# Fitting a Nanobody to the Surface of HxlR

A site that mixes large aromatic rings with amides and charged groups poses a double problem: a binder must cover the rings without stranding polar atoms away from water. The HTH-type transcriptional activator HxlR from Clostridium presents such a site. All structures and binding effects here are model predictions, and experiments might show otherwise.

Target sequence: MSETNQKLYNCPIDFTIELISGKWSMWVLWTLQDATLRFGQIRDKIPGITEKMLIQQLKKFESYNIVSRKVYMEVPPKVEYSLTEHGKSLKPIMLSIQQWGNEHLYIQNFPEKKSHSY

Starting nanobody: EVQLVESGGGLVQPGGSLRLSCAASGFSSMSVALIGWVRRAPGKGEELVARIFIFFPDTYYADSVKGRFTISADISKNTAYLQMNSLRVEDTAVYYCARADVTPANPNAPVIWGQGTLVTVSS

Predicted starting complex, target first:
């Protein structure tokens, strides 16, 4: 018996949106795709994220069993974060979101013409 | 302050290769760089040729260059590259490098453009 999600959802879409929504959620998940990282390493990969916001995101993902937090018995203790198997299963969804964005953002990616200076 | 400097353009025969470089200075980190190559052929509008977003990573190529051009980056040198193989006469254009360092904290980061480098493909 590991942890259980304390929130109840009647709509699968609402559940998924709660999980991946938010300014930082996808960026944090992406840093952990193929890595086991310490808190500082995650923070350093995402410029502009505060420690408070990163803590909030990691606690959310841990409560949904998306991220695993492991404490190693050292002095001082070493704490590492990684995706659970449940968390890894989000990758196809993340890739689909990325692909759709690439296909549609392409039209607007460099929107303004820049005259060559003479 | 912040600056992009392109190099590697020149005259090349059809079927040949060139490698364009886009060296950045004044930027603090390449890890969140969105870098694109845009070309303008004589008498034509601008075309986004290739784009890389380093963080994910994620690449995009225009249909006209797929399989022939490769965008890449060397983070330690803060430099992006466009490898252009199997060049055709219609690839003749001025190629511009563009970069924005985009994060959730700054999603509308300003786009910085280089000066452009001329690529001429002719016999």

Numbering is sequential along each chain and follows no antibody scheme. Each step edits the reference, the best binder so far.

## Step 1. Positions 55 and 58

The variant with F to S at position 55 and D to S at position 58 is predicted to bind far worse. In the reference's CDR2 loop, F55 lies against target W27, W30, T31 and I46, while D58 meets target Q98 and hydrogen-bonds to target N102. The variant has no reliable placement, perhaps because serine is too small to fill these roles. Neither edit is kept.

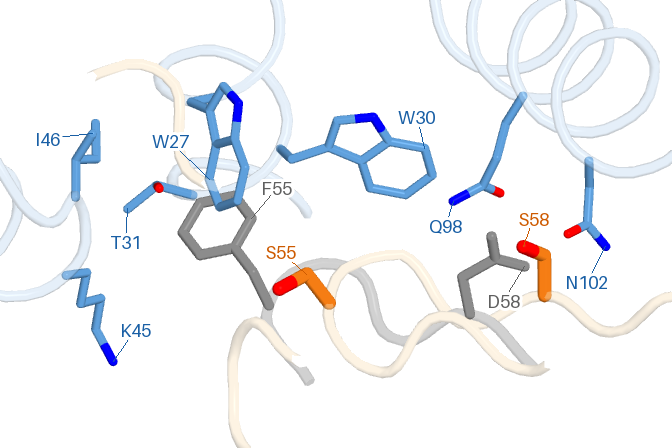
F to S at position 55 and D to S at position 58, with old side chains gray, new ones orange and target residues, including W27, W30 and N102, blue. Dashes in these pictures mark polar contacts in a single prediction; the text follows the consensus of the predictions, so the two can differ.

## Step 2. Positions 55 and 56

The binder bearing F to I at position 55 and F to K at position 56 falls far below the reference in predicted binding. Both original rings rest on target W27 and W30, and the backbone of binder F56 hydrogen-bonds to that W30. No dependable complex emerges, suggesting that a branched hydrocarbon and a charged chain cannot replace the aromatic pair.

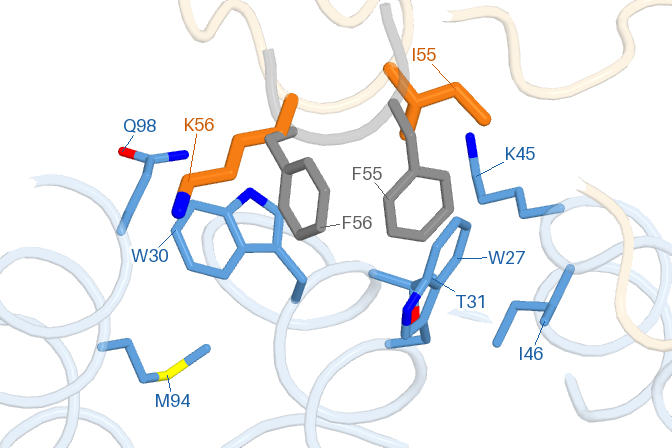
F to I at position 55 and F to K at position 56, overlaid on the reference pose near target W27 and W30.

## Step 3. Positions 56 and 104

The net result of F to Y at position 56 and P to V at position 104 is much poorer predicted binding. Binder P104, in CDR3, ordinarily nestles against target K23, W24 and W27. The variant's position is uncertain; either the added hydroxyl or the loss of proline's rigid ring could be responsible.

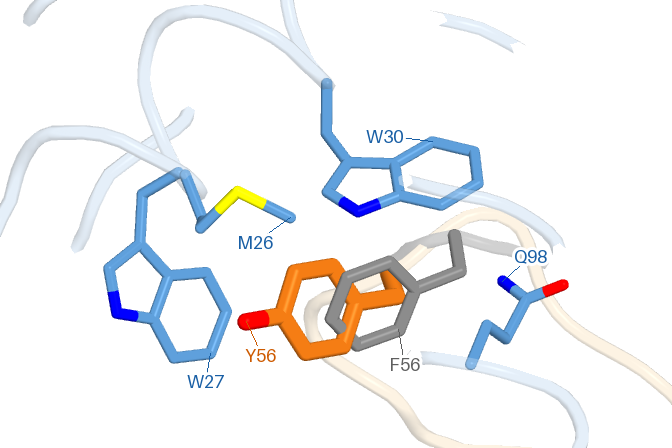
F to Y at position 56, beside target M26, W27, W30 and Q98.

## Step 4. Positions 55 and 57

For F to D at position 55 with P to E at position 57, the computed verdict is strongly detrimental. Binder P57 only grazes target W30 and Q98, whereas F55 occupies a largely nonpolar patch. No convincing pose remains, plausibly because carboxylates are costly to remove from water.

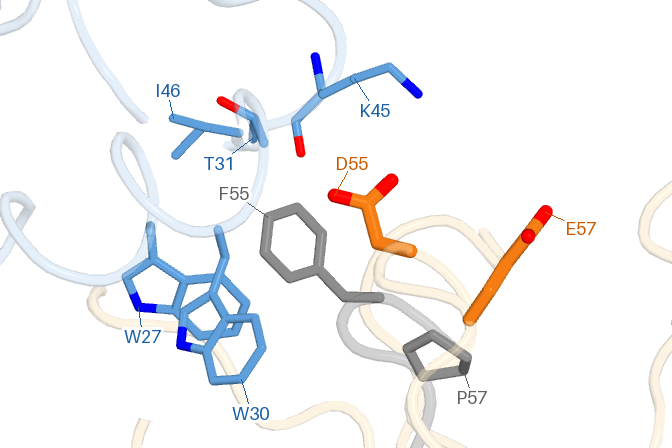
F to D at position 55 and P to E at position 57, near target W27, W30 and I46.

## Step 5. Positions 31 and 58

The binder carrying S to R at position 31 and D to L at position 58 is predicted to outperform the reference, and replaces it. In CDR1, S31 brushes target P47, while R31 brushes target K45. Binder L58 gives up aspartate's hydrogen bond but packs against target Q98 and N102, and is probably easier to bury.

Elsewhere, binder E46 and R51 gain hydrogen bonds to the backbones of target K113 and N102, respectively, although binder F55 leaves target T31. Neither edit can be credited alone.

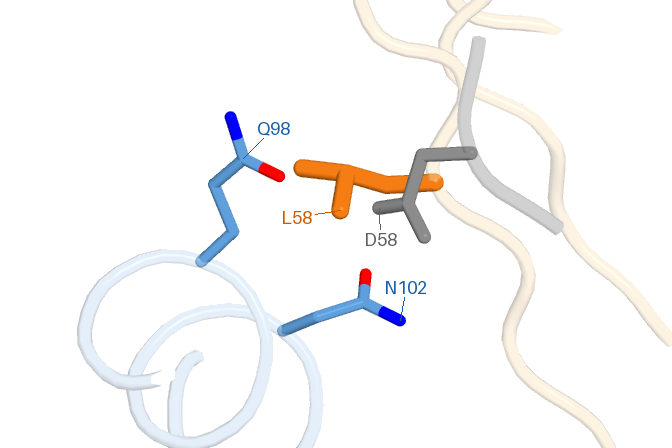
D to L at position 58, beside target Q98 and N102.

## Step 6. Positions 51 and 58

Taken together, R to F at position 51 and L to Q at position 58 give much weaker modelled binding. Binder R51, in CDR2, hydrogen-bonds to target N102 and N109 and leans on target F110. Phenylalanine cannot supply those bonds, and glutamine makes position 58 polar again, which may explain why the variant cannot be placed reliably.

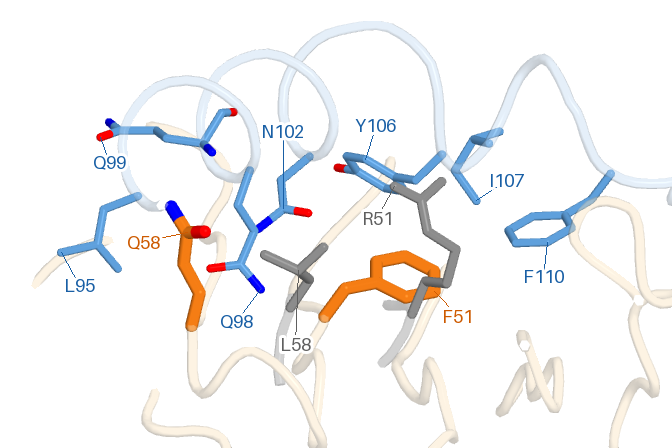
R to F at position 51 and L to Q at position 58, near target Q98, N102 and F110.

## Step 7. Positions 32 and 57

For V to S at position 32 with P to G at position 57, the predicted effect is beneficial, and both edits enter the reference. Binder S32 retains valine's contacts with target W27 and P47, and neither residue at binder position 57 holds a lasting contact. The backbone hydrogen bond to target W30 passes from binder F56 to F55, while binder R31 and T103 settle against target P47. Glycine's flexibility may let CDR2 adjust, though its contribution is not isolated.

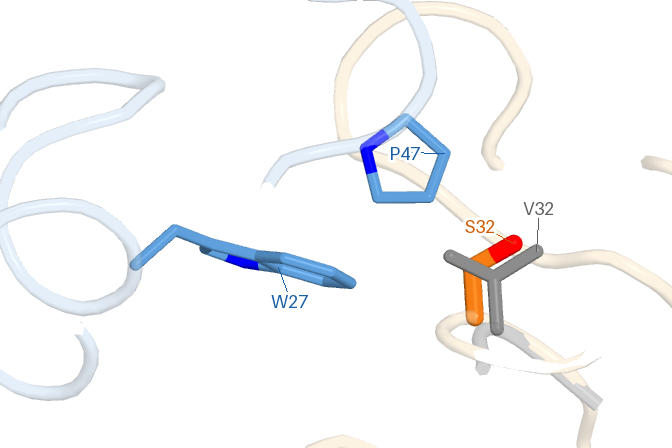
V to S at position 32, beside target W27 and P47.

## Step 8. Positions 99 and 104

The binder with R to A at position 99 and P to Y at position 104 is expected to trail the reference badly. Binder position 99 skims target F110 either way. Tyrosine, however, loses proline's contacts with target K23, W24 and W27, and binder A105 leaves W24. The larger ring may fit this loop arrangement poorly.

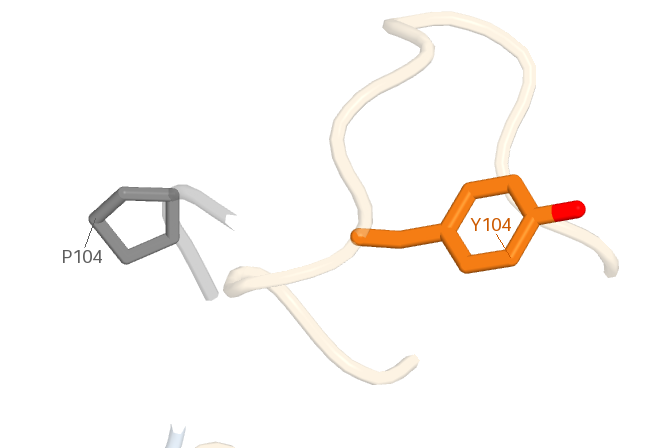
P to Y at position 104, with the old binder overlaid on the new pose and no target residue close enough to draw.

## Step 9. Positions 34 and 104

The upshot of L to Q at position 34 and P to Q at position 104 is far poorer predicted binding. In CDR1, Q34 keeps leucine's contact with target F110 but loses target N109. Binder Q104 retains proline's partners and adds a backbone hydrogen bond to target K23. These contacts do not explain so large a decline.

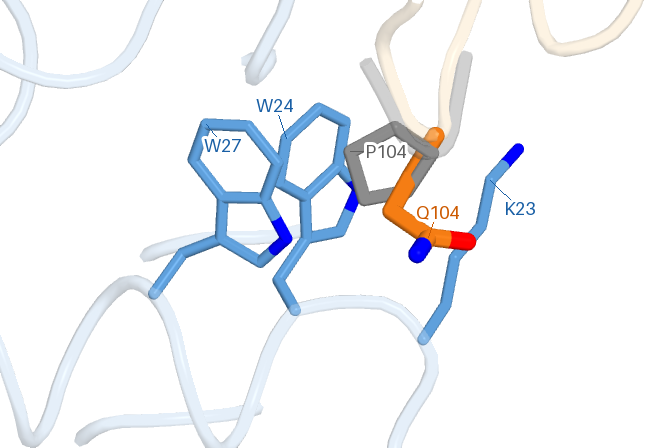
P to Q at position 104, beside target K23, W24 and W27.

## Step 10. Positions 55 and 111

For F to Y at position 55 with V to S at position 111, the modelled verdict is sharply unfavorable. Binder Y55 stays on target W27 and W30 and hydrogen-bonds to target T31, but loses target I46. In CDR3, S111 touches target P111 where valine touched target F110. The new bond may not repay the lost nonpolar packing.

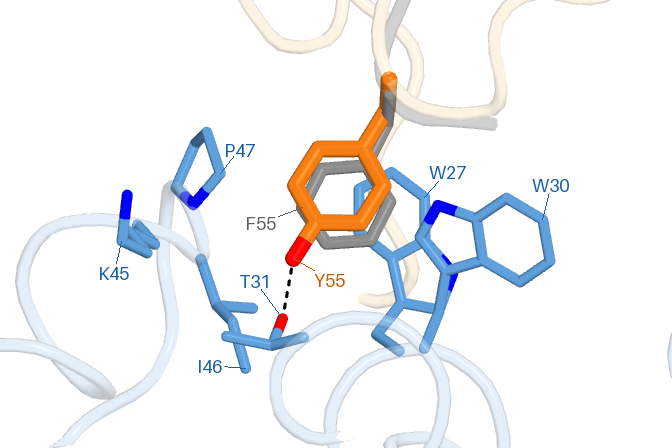
F to Y at position 55, near target W27, W30, T31 and I46.

## Step 11. Positions 102 and 109

The binder bearing V to I at position 102 and A to P at position 109 surpasses the reference in predicted binding and is carried forward. Both edits lie in CDR3. Isoleucine, like valine, only grazes target W27, and binder position 109 makes no persistent contact before or after. Binder L34 loses target N109. The contacts leave the gain unexplained, although proline might stiffen the loop usefully.

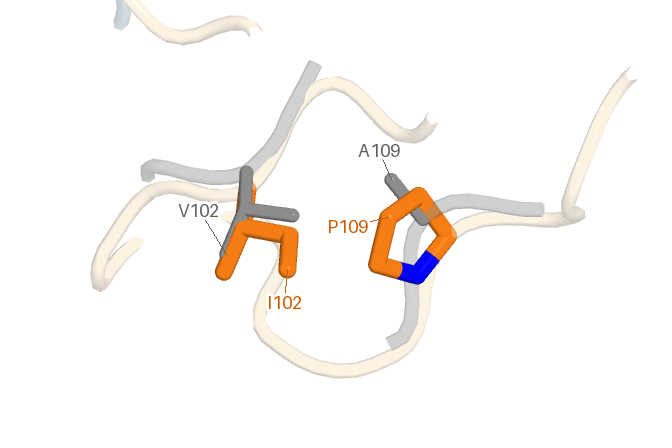
V to I at position 102 and A to P at position 109, with no target residue close enough to draw.

## Step 12. Positions 56 and 104

On balance, F to S at position 56 and P to W at position 104 greatly weaken computed binding. Serine removes the ring lying against target W27, W30 and Q98, while tryptophan may crowd the surface that proline fits beside target W24. No trustworthy pose is found.

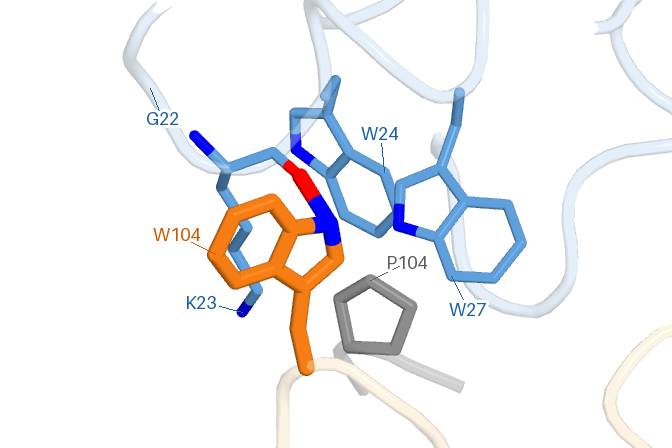
P to W at position 104, near target G22, K23, W24 and W27.

## Step 13. Positions 55 and 98

The pairing of F to N at position 55 and A to S at position 98 is predicted to be highly detrimental. Binder N55 trades packing against target W27, W30 and I46 for a hydrogen bond to the backbone of target K45. In CDR3, S98 loses alanine's contact with target F110. The binder shifts, as might follow from losing nonpolar anchors.

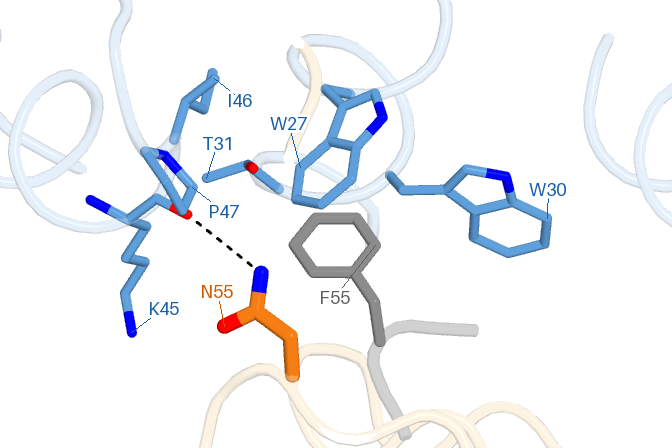
F to N at position 55, near target W27, W30, K45 and I46.

## Step 14. Positions 51 and 99

The binder carrying R to I at position 51 and R to K at position 99 is predicted to underperform the reference by a wide margin. Binder I51 contacts target Y106 and F110 but forfeits arginine's hydrogen bond to target N102, while binder position 99 remains peripheral. Binder T103 and W113 also lose target P47 and F110, respectively. The added packing apparently cannot offset these losses.

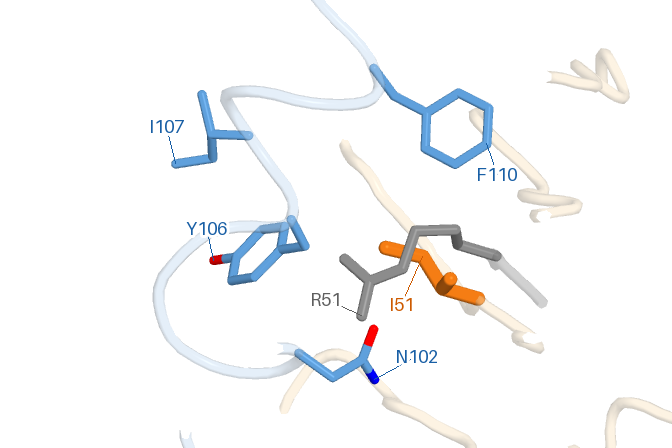
R to I at position 51, beside target N102, Y106, I107 and F110.

## Step 15. Positions 32 and 55

The net effect of S to Y at position 32 and F to Y at position 55 is much poorer predicted binding. Both original residues touch target W27, so enlarging them together may overcrowd that ring. The variant has no credible pose with which to check this.

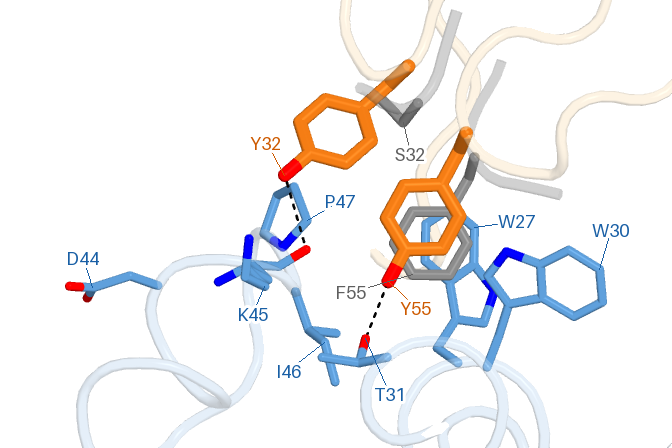
S to Y at position 32 and F to Y at position 55, near target W27, W30 and P47.

## The resulting design

The best design comes from step 11 and combines the edits of steps 5, 7 and 11. It is predicted to bind far better than the start, with moderate confidence in the modelled interface.

Final nanobody: EVQLVESGGGLVQPGGSLRLSCAASGFSSMRSALIGWVRRAPGKGEELVARIFIFFGLTYYADSVKGRFTISADISKNTAYLQMNSLRVEDTAVYYCARADITPANPNPPVIWGQGTLVTVSS

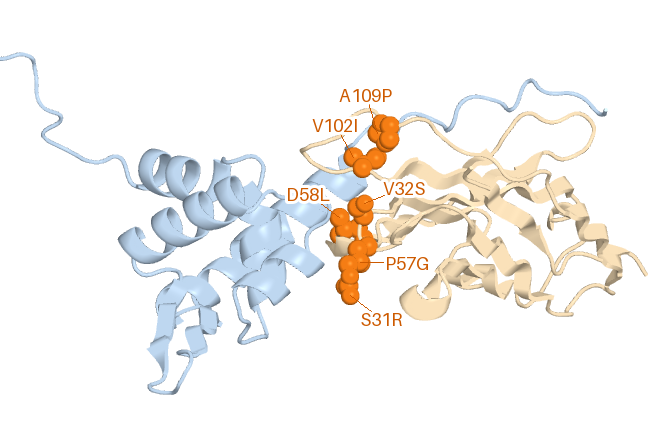
The final complex, with the target pale blue, the binder pale orange and side chains that differ from the start as orange spheres.

## What this target asks of a binder

Because the edits come in pairs, preferences at single positions remain inferences. The predictions favor phenylalanines at binder positions 55 and 56 against target W27 and W30, and a compact proline at position 104 against target K23, W24 and W27. They favor a hydrogen-bonding arginine at position 51 facing target N102, leucine at position 58 on target Q98, and nonpolar residues such as binder L34, A98 and V111 around target F110.

A small residue at binder position 32, glycine at 57 and proline at 109 also accompany predicted gains. The predictions argue against added polarity or bulk at binder positions 55, 56 and 104, even when the replacement offers a new hydrogen bond.